Researcher: The target is an AbrB/MazE/SpoVT family DNA-binding domain-containing protein from a Bacillota bacterium, and the site is a mostly helical surface.

The target sequence is: MKATGIVRRIDELGRVVVPKELRKQLRIDEGDAIEIFTEANGEIVLKKFSPLWGLREEAKGYVEALEQSTGCDALITDKDQVIAGSQGIKAMQEQEISSALKKVAVDRKSMVVQADQLEKEPYLEWPKDYAIRSLVIAPIISPTGDLLGTVLLASDHRQLGDFELKVAETAASFLSKQVGID

The starting 73-residue minibinder is: MSRRERRRRREQFIAVLVAFLASQARKALRRGRTGNVEIILLQIAHLLVVFDDDGFLLFPFDRRRRRRRRRRR

Computed backbone of the complex, before any changes:
Amino acid sequence: MKATGIVRRIDELGRVVVPKELRKQLRIDEGDAIEIFTEANGEIVLKKFSPLWGLREEAKGYVEALEQSTGCDALITDKDQVIAGSQGIKAMQEQEISSALKKVAVDRKSMVVQADQLEKEPYLEWPKDYAIRSLVIAPIISPTGDLLGTVLLASDHRQLGDFELKVAETAASFLSKQVGID
Amino acid sequence: MSRRERRRRREQFIAVLVAFLASQARKALRRGRTGNVEIILLQIAHLLVVFDDDGFLLFPFDRRRRRRRRRRR
Repeated sequence: MKATGIVRRIDELGRVVVPKELRKQLRIDEGDAIEIFTEANGEIVLKKFSPLWGLREEAKGYVEALEQSTGCDALITDKDQVIAGSQGIKAMQEQEISSALKKVAVDRKSMVVQADQLEKEPYLEWPKDYAIRSLVIAPIISPTGDLLGTVLLASDHRQLGDFELKVAETAASFLSKQVGID
Repeated sequence: MSRRERRRRREQFIAVLVAFLASQARKALRRGRTGNVEIILLQIAHLLVVFDDDGFLLFPFDRRRRRRRRRRR
């Protein structure tokens, strides 16, 4: 546990302010869902609520199926980090997503990115032996319109196109529906 | 990319993902989650409709489909 030196008072309605500096440090945006936990030691723990984190085992199955079926490396992120990666890029799991990837996801864009743009903006930190050549990004949007994360398909040896984009969008749609059915 | 290569990639994608979804449906069924089973089966159907441009993957020679006929070349 890391001390911040910040002290706040709980008010008459049970509210406590999470200071802006902490929200920026932890990448908490207005409207983000926060899950509240209690510890046996009497502590209250606030965690960012990530519905896709609860489906990370299913997400692992999805990235393996995507990789097997397309020959692409596959990743699934929530709003903050990589939650699943296919075999060749499994080390990227738990990597925080970049500001650029977060912006694409928040804007709810599906896109294909080729090597010349990836040299300027790689969207993630790729392993040093992985010379990213093409990247597909598809947002995972809940049935109610909430951003949950992204599906990514990547290759270090070929250009990806409309087929891979359609695949990623389809996988994103399937994952979004699984979040709703628990 | 040739027409034949696109078809092969589509068929491979469908086969692998259907197998994965079928496994998930079996798991949901064993857990008594019939609502989840229905949704996964609709996802399999959606996959087959979206990625089967000419009907040859599911019904290669079915000429008697009446409700959702697609006669394309």

Modeller: Two binder helices face target residues from Glu58 to Ser69 and from Phe163 to Asp182. All structures and binding effects here are computed from modelled interfaces rather than measured.

Researcher: Does Gln43Ser push the binder's affinity up or down?

Modeller: Up, in the prediction. In the binder's second helix, Gln43 rests against target Phe174 and hydrogen-bonds to its backbone. Serine keeps the packing but loses the bond, so the contacts don't explain the gain. This mutant becomes the template, the best design so far, on which further mutations are made.

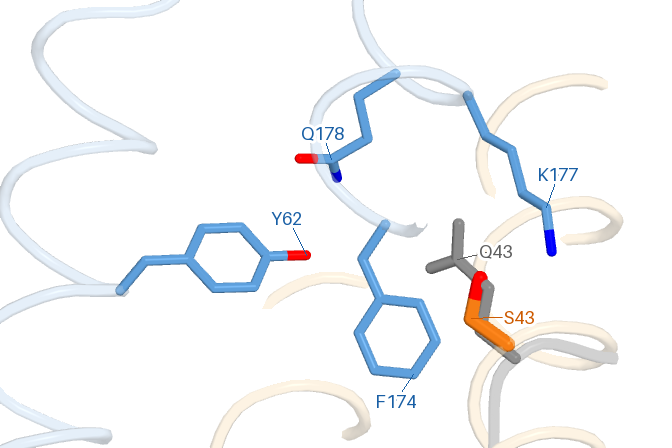
Gln43Ser, with the old side chain gray, the new one orange, and target Tyr62, Phe174, Lys177 and Gln178 blue. Here and below, any dashes link polar atoms that lie close in one sampled model; the text goes by what most predictions agree on, which may be fewer bonds.

Researcher: I'm tempted to drop Phe13Ala with His46Glu. Would I miss a better binder?

Modeller: Yes, keep it; it is predicted to bind better. In the first helix, Ala13 still meets target Ser69 and Phe163 but loses Val167, while binder Ile14 and Leu17 gain contacts, perhaps because removing the ring makes room. Position 46 trades packing against target Phe174 for a hydrogen bond to Ser173 and a salt bridge with Lys177. Although binder Arg9 and Ser43 lose contacts, both mutations join the template.

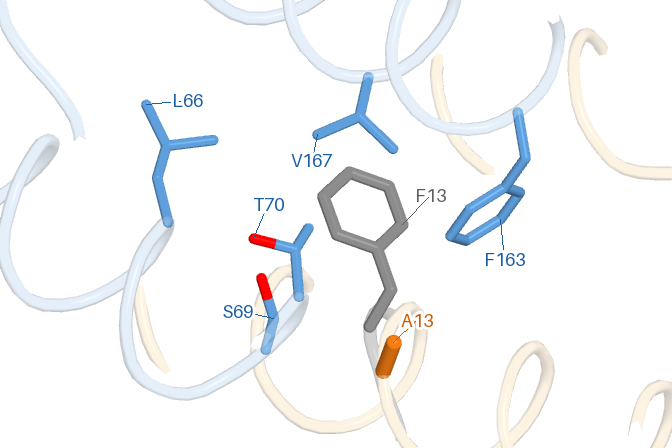
Phe13Ala beside target Leu66, Ser69, Phe163 and Val167.

Researcher: Is combining Val16Ile, Arg33Lys, Ile39Arg and Leu48Ile likely to harm binding?

Modeller: Yes, it is predicted to be harmful, so the template stays. Binder Ile39 lies against target Lys177 and Ile181, whereas arginine only grazes them, possibly because its positive charge sits poorly beside the lysine. Position 16 keeps its partners, and 33 and 48 have no steady ones. I suspect Arg39, though it isn't isolated.

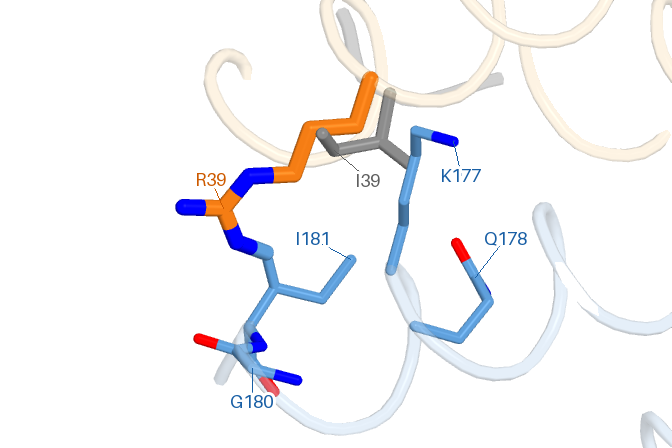
Ile39Arg beside target Lys177, Gly180 and Ile181.

Researcher: What would you anticipate from Arg10Glu, Ser23Arg, Thr34Arg and Val50Thr together?

Modeller: Essentially no change in predicted binding, and the template stands. Binder position 10 touches target Phe163 with either charge, and threonine, similar in shape to valine, stays against target Lys166. Positions 23 and 34 make no lasting contact. Binder Asp54 gains a salt bridge to target Lys166 and Ser43 regains target Phe174, without net benefit.

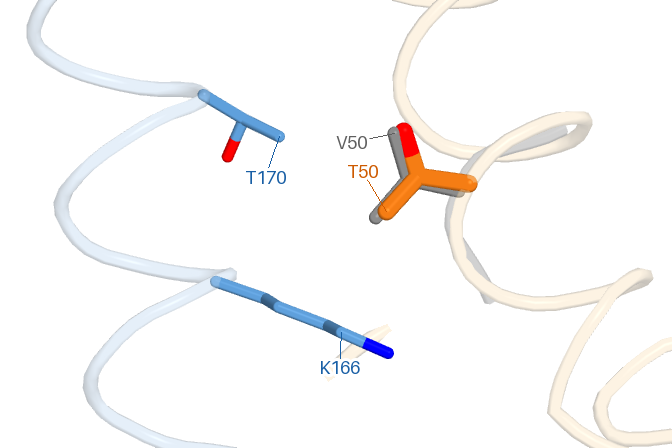
Val50Thr beside target Lys166 and Thr170.

Researcher: Could Glu46Leu with Phe51Ser give a tighter hold?

Modeller: No, the modelled hold is far looser, and neither is kept. Leucine cannot make glutamate's polar bonds to target Ser173 and Lys177, and the small serine loses the ring's packing against target Phe163, Lys166 and Val167. The binder also shifts position. Either loss from the second helix could be responsible.

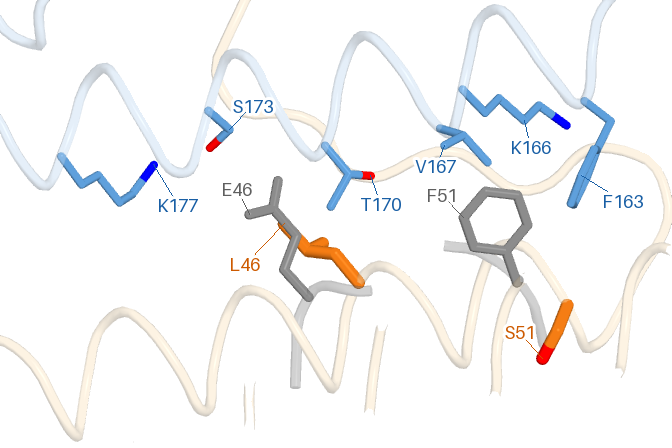
Phe51Ser and Glu46Leu beside target Phe163, Lys166, Val167, Ser173 and Lys177.

Researcher: Would Gln24Lys with Ile39Asp compromise the hold?

Modeller: Yes, severely, by prediction, so the template remains. Binder Gln24 only brushes target Glu58, while Ile39 covers target Lys177 and Ile181. The mutant cannot be placed reliably, so its contacts are unknown. A short, charged aspartate may be a poor substitute for that hydrophobic cover, but Lys24 could contribute too.

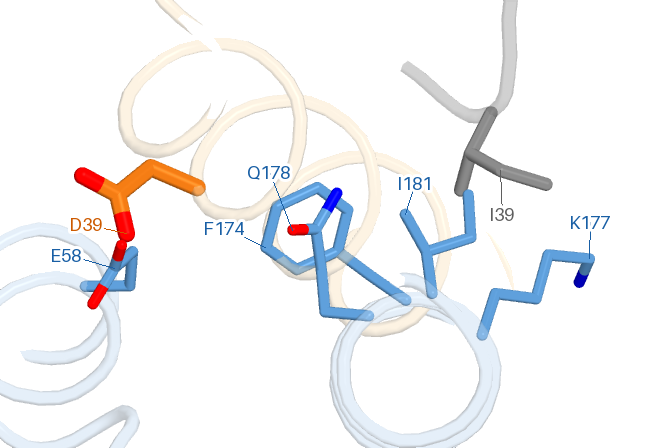
Ile39Asp laid onto the earlier design's pose, near target Phe174, Lys177, Gln178 and Ile181.

Researcher: I'd welcome your opinion on Arg10Trp, Phe20His, Gln24Phe and Ile40Gln together: affinity up or down?

Modeller: Far down, as computed, and all are discarded. In the template, Phe20 lies across target Gly61, Tyr62 and Ala65, Arg10 meets target Phe163, and positions 24 and 40 make only glancing contact. The more polar histidine may suit Phe20's patch poorly, but with four mutations and no dependable bound structure, that is a guess.

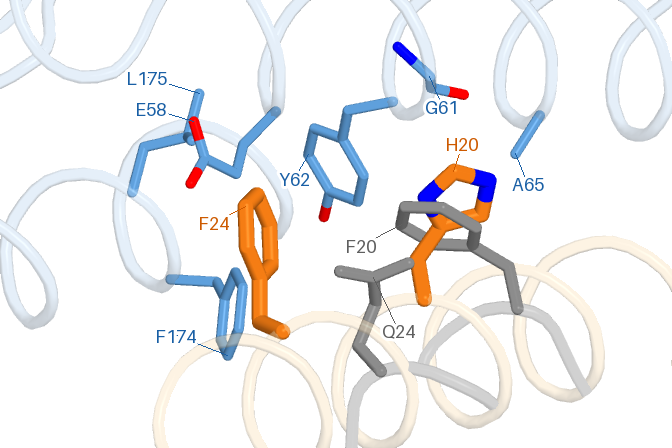
Phe20His and Gln24Phe beside target Glu58, Gly61, Tyr62, Ala65 and Phe174.

Researcher: Would dropping Arg10Lys with Ile14Thr mean missing a better binder?

Modeller: No, drop it; predicted binding declines. Both original side chains touch target Phe163 from the first helix. Lysine keeps that contact, but the smaller, more polar threonine loses it, which suggests position 14 needs hydrophobic reach.

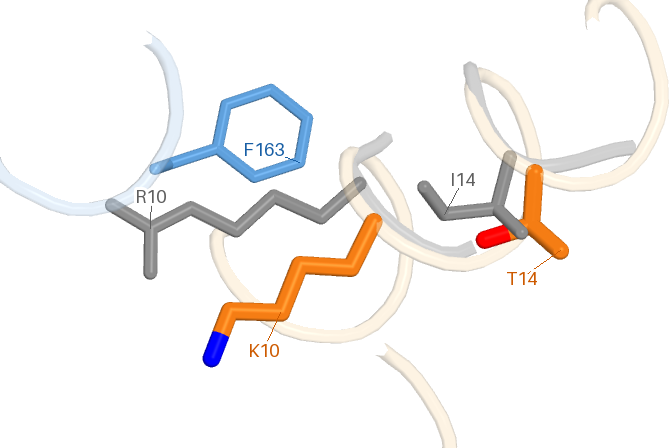
Arg10Lys and Ile14Thr beside target Phe163.

Researcher: Is Ile39Val with Glu46His likely to be harmful?

Modeller: Yes, very harmful to predicted binding, so the template is unchanged. Valine retains isoleucine's contacts with target Lys177 and Ile181. Histidine gives up the hydrogen bond to target Ser173 and the salt bridge with Lys177, and merely skims Thr170. That points toward the loss of Glu46, though the shorter valine may cost something too.

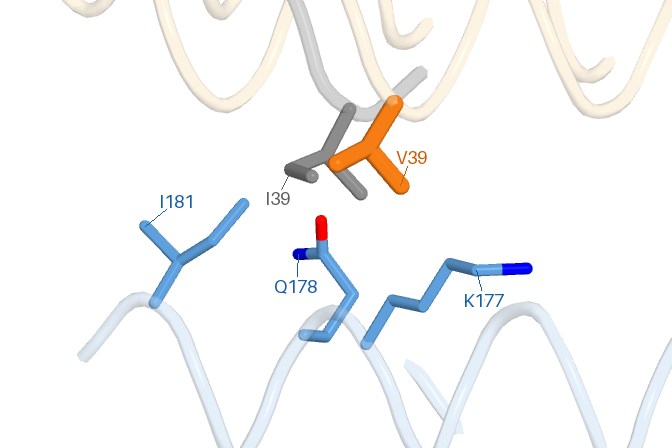
Ile39Val beside target Lys177, Gln178 and Ile181.

Researcher: What outcome would you expect from Ala13Gln with Leu21Phe?

Modeller: A large decline in predicted binding; neither carries forward. Gln13 keeps alanine's partners and adds a hydrogen bond to the backbone of target Ser69. Binder Leu21 spans target Tyr62 and Phe174, while phenylalanine meets only Phe174, which binder Ile39 now touches too. The larger side chains may fit poorly despite the added contacts.

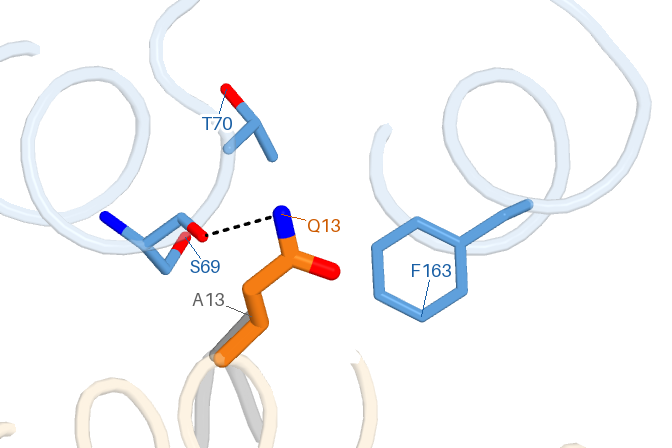
Ala13Gln beside target Ser69, Thr70 and Phe163.

Researcher: Could Leu21Ile with Gln24Met tighten the hold?

Modeller: No, the predicted hold is much looser, so we keep the template. No trustworthy bound arrangement emerges. Isoleucine branches closer to the backbone than leucine and might disturb the fit against target Tyr62 and Phe174, but methionine also replaces a polar side chain near target Glu58.

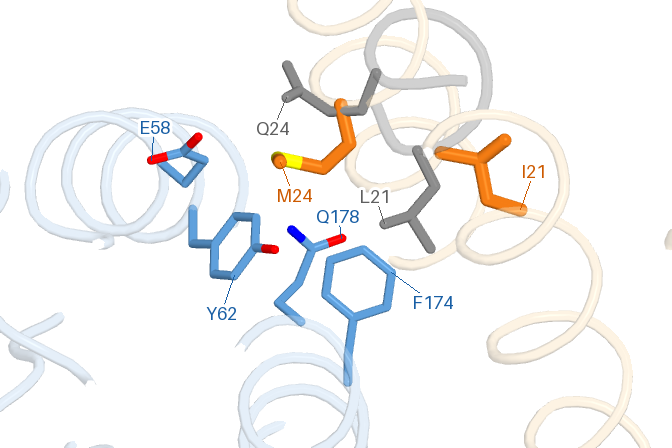
Gln24Met and Leu21Ile beside target Glu58, Tyr62, Phe174 and Gln178.

Researcher: Would Leu17Ser, Gln24Lys, Gly35Tyr and Leu47Phe together compromise the hold?

Modeller: Yes, the expected loss is large, and none is retained. In the template, Leu17 nestles against target Ala65, Leu66 and Ser69, Leu47 meets target Thr170, and Gln24 and Gly35 hardly reach the target. Serine would remove hydrophobic surface and the new rings might crowd the interface, but the mutant's placement is too uncertain to tell.

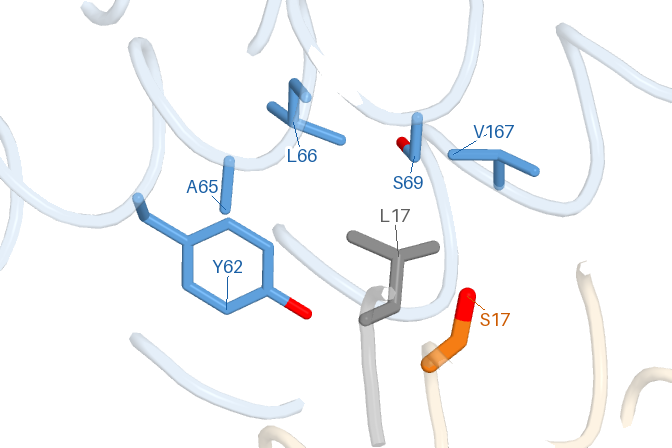
Leu17Ser laid onto the earlier design's pose, near target Ala65, Leu66, Ser69 and Val167.

Researcher: Does Phe20Met with Val50Trp move affinity up or down?

Modeller: Sharply down, in the prediction, leaving the template as it is. Methionine removes the flat ring over target Gly61, Tyr62 and Ala65, while tryptophan adds considerable bulk beside target Lys166. Either could spoil the fit, and there is no reliable complex to distinguish them.

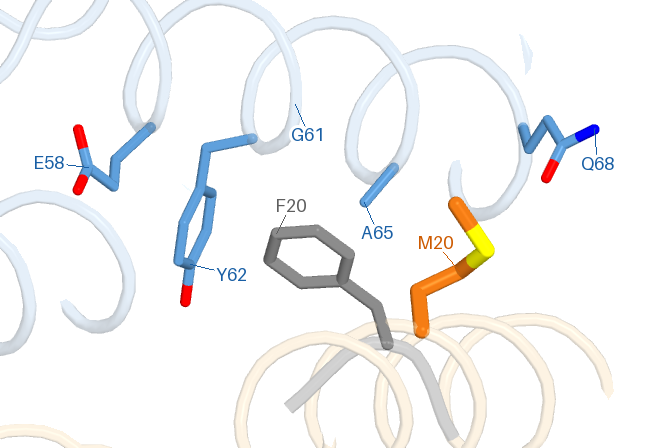
Phe20Met beside target Gly61, Tyr62 and Ala65.

Researcher: I'm tempted to drop Val16Ile with Val50Thr. Would I miss a better binder?

Modeller: Yes, keep it; modelled binding improves, and both enter the template. Position 16 still meets target Gln68 and Ser69, and position 50 still meets target Lys166, so the contacts offer no clear explanation. Isoleucine's extra carbon may fill space better. Each mutation appears in an earlier mutant that brings no gain, so companion mutations may mask a benefit.

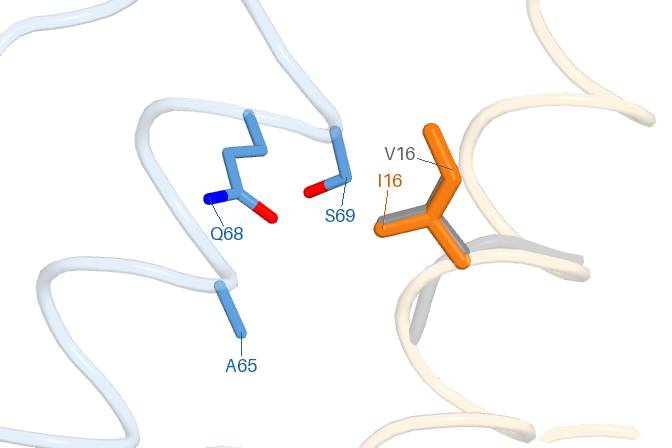
Val16Ile beside target Ala65, Gln68 and Ser69.

Researcher: Is combining Arg10Glu, Ala28Tyr, Gly35Glu and Ile40Thr likely to harm binding?

Modeller: No, it is predicted to be beneficial, and all are kept. Where binder Ala28 has no steady contact, tyrosine reaches target Glu58 and Gln178 and hydrogen-bonds to Glu58. Thr40 turns a marginal contact into packing against target Phe174 and a hydrogen bond to Gln178. Glu35 settles against target Ile181, which glycine only grazes, and Glu10 stays on target Phe163. Binder Asn36 also gains hydrogen bonds to target Gln178, and binder Arg33, in the loop, a salt bridge with target Asp182. This polar network plausibly explains the gain, though no single mutation can be credited.

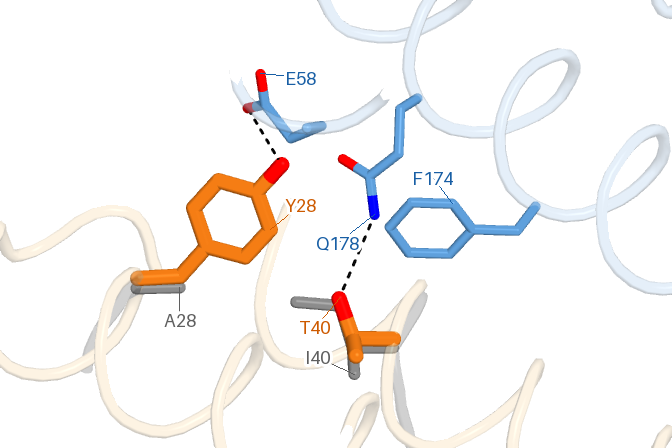
Ala28Tyr and Ile40Thr beside target Glu58, Phe174 and Gln178.

Researcher: Which design is best overall?

Modeller: That last mutant, which has a confidently modelled interface and is predicted to bind far better than the start. It carries Arg10Glu, Phe13Ala, Val16Ile, Ala28Tyr, Gly35Glu, Ile40Thr, Gln43Ser, His46Glu and Val50Thr.

Its sequence is: MSRRERRRREEQAIAILVAFLASQARKYLRRGRTENVEITLLSIAELLVTFDDDGFLLFPFDRRRRRRRRRRR

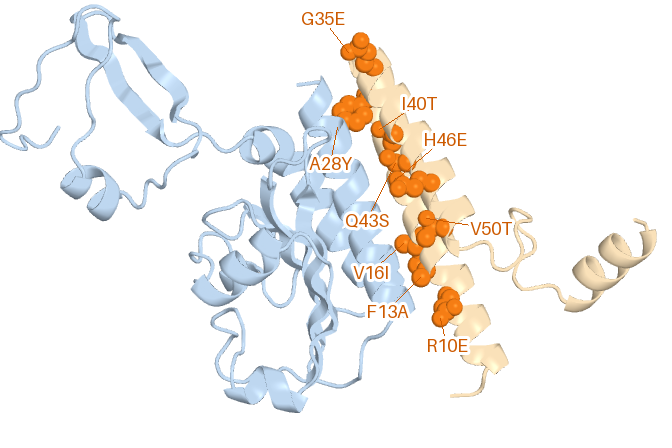
The final complex, with the target pale blue, the binder pale orange, and side chains that differ from the start as orange spheres.

Researcher: What does this target want from a binder?

Modeller: The predictions favor a hydrophobic core: binder Ile14 and Phe51 against target Phe163, binder Ile16, Leu17 and Phe20 along the target helix from Gly61 to Ser69, binder Leu21 across target Tyr62 and Phe174, and binder Ile39 against target Lys177 and Ile181. They favor compact side chains at binder positions 13, 43 and 50. Around that core, they favor matched polar groups, with Glu46 facing target Ser173 and Lys177, Tyr28 reaching target Glu58, and Asn36 and Thr40 bonding to target Gln178.

They disfavor mutants that put a charge at 39, add bulk at 13 or 50, replace Phe20, Leu21 or Glu46, or put small polar residues at 14, 17 or 51. Since nearly all these mutations come in groups, the preferences at individual positions remain inferences.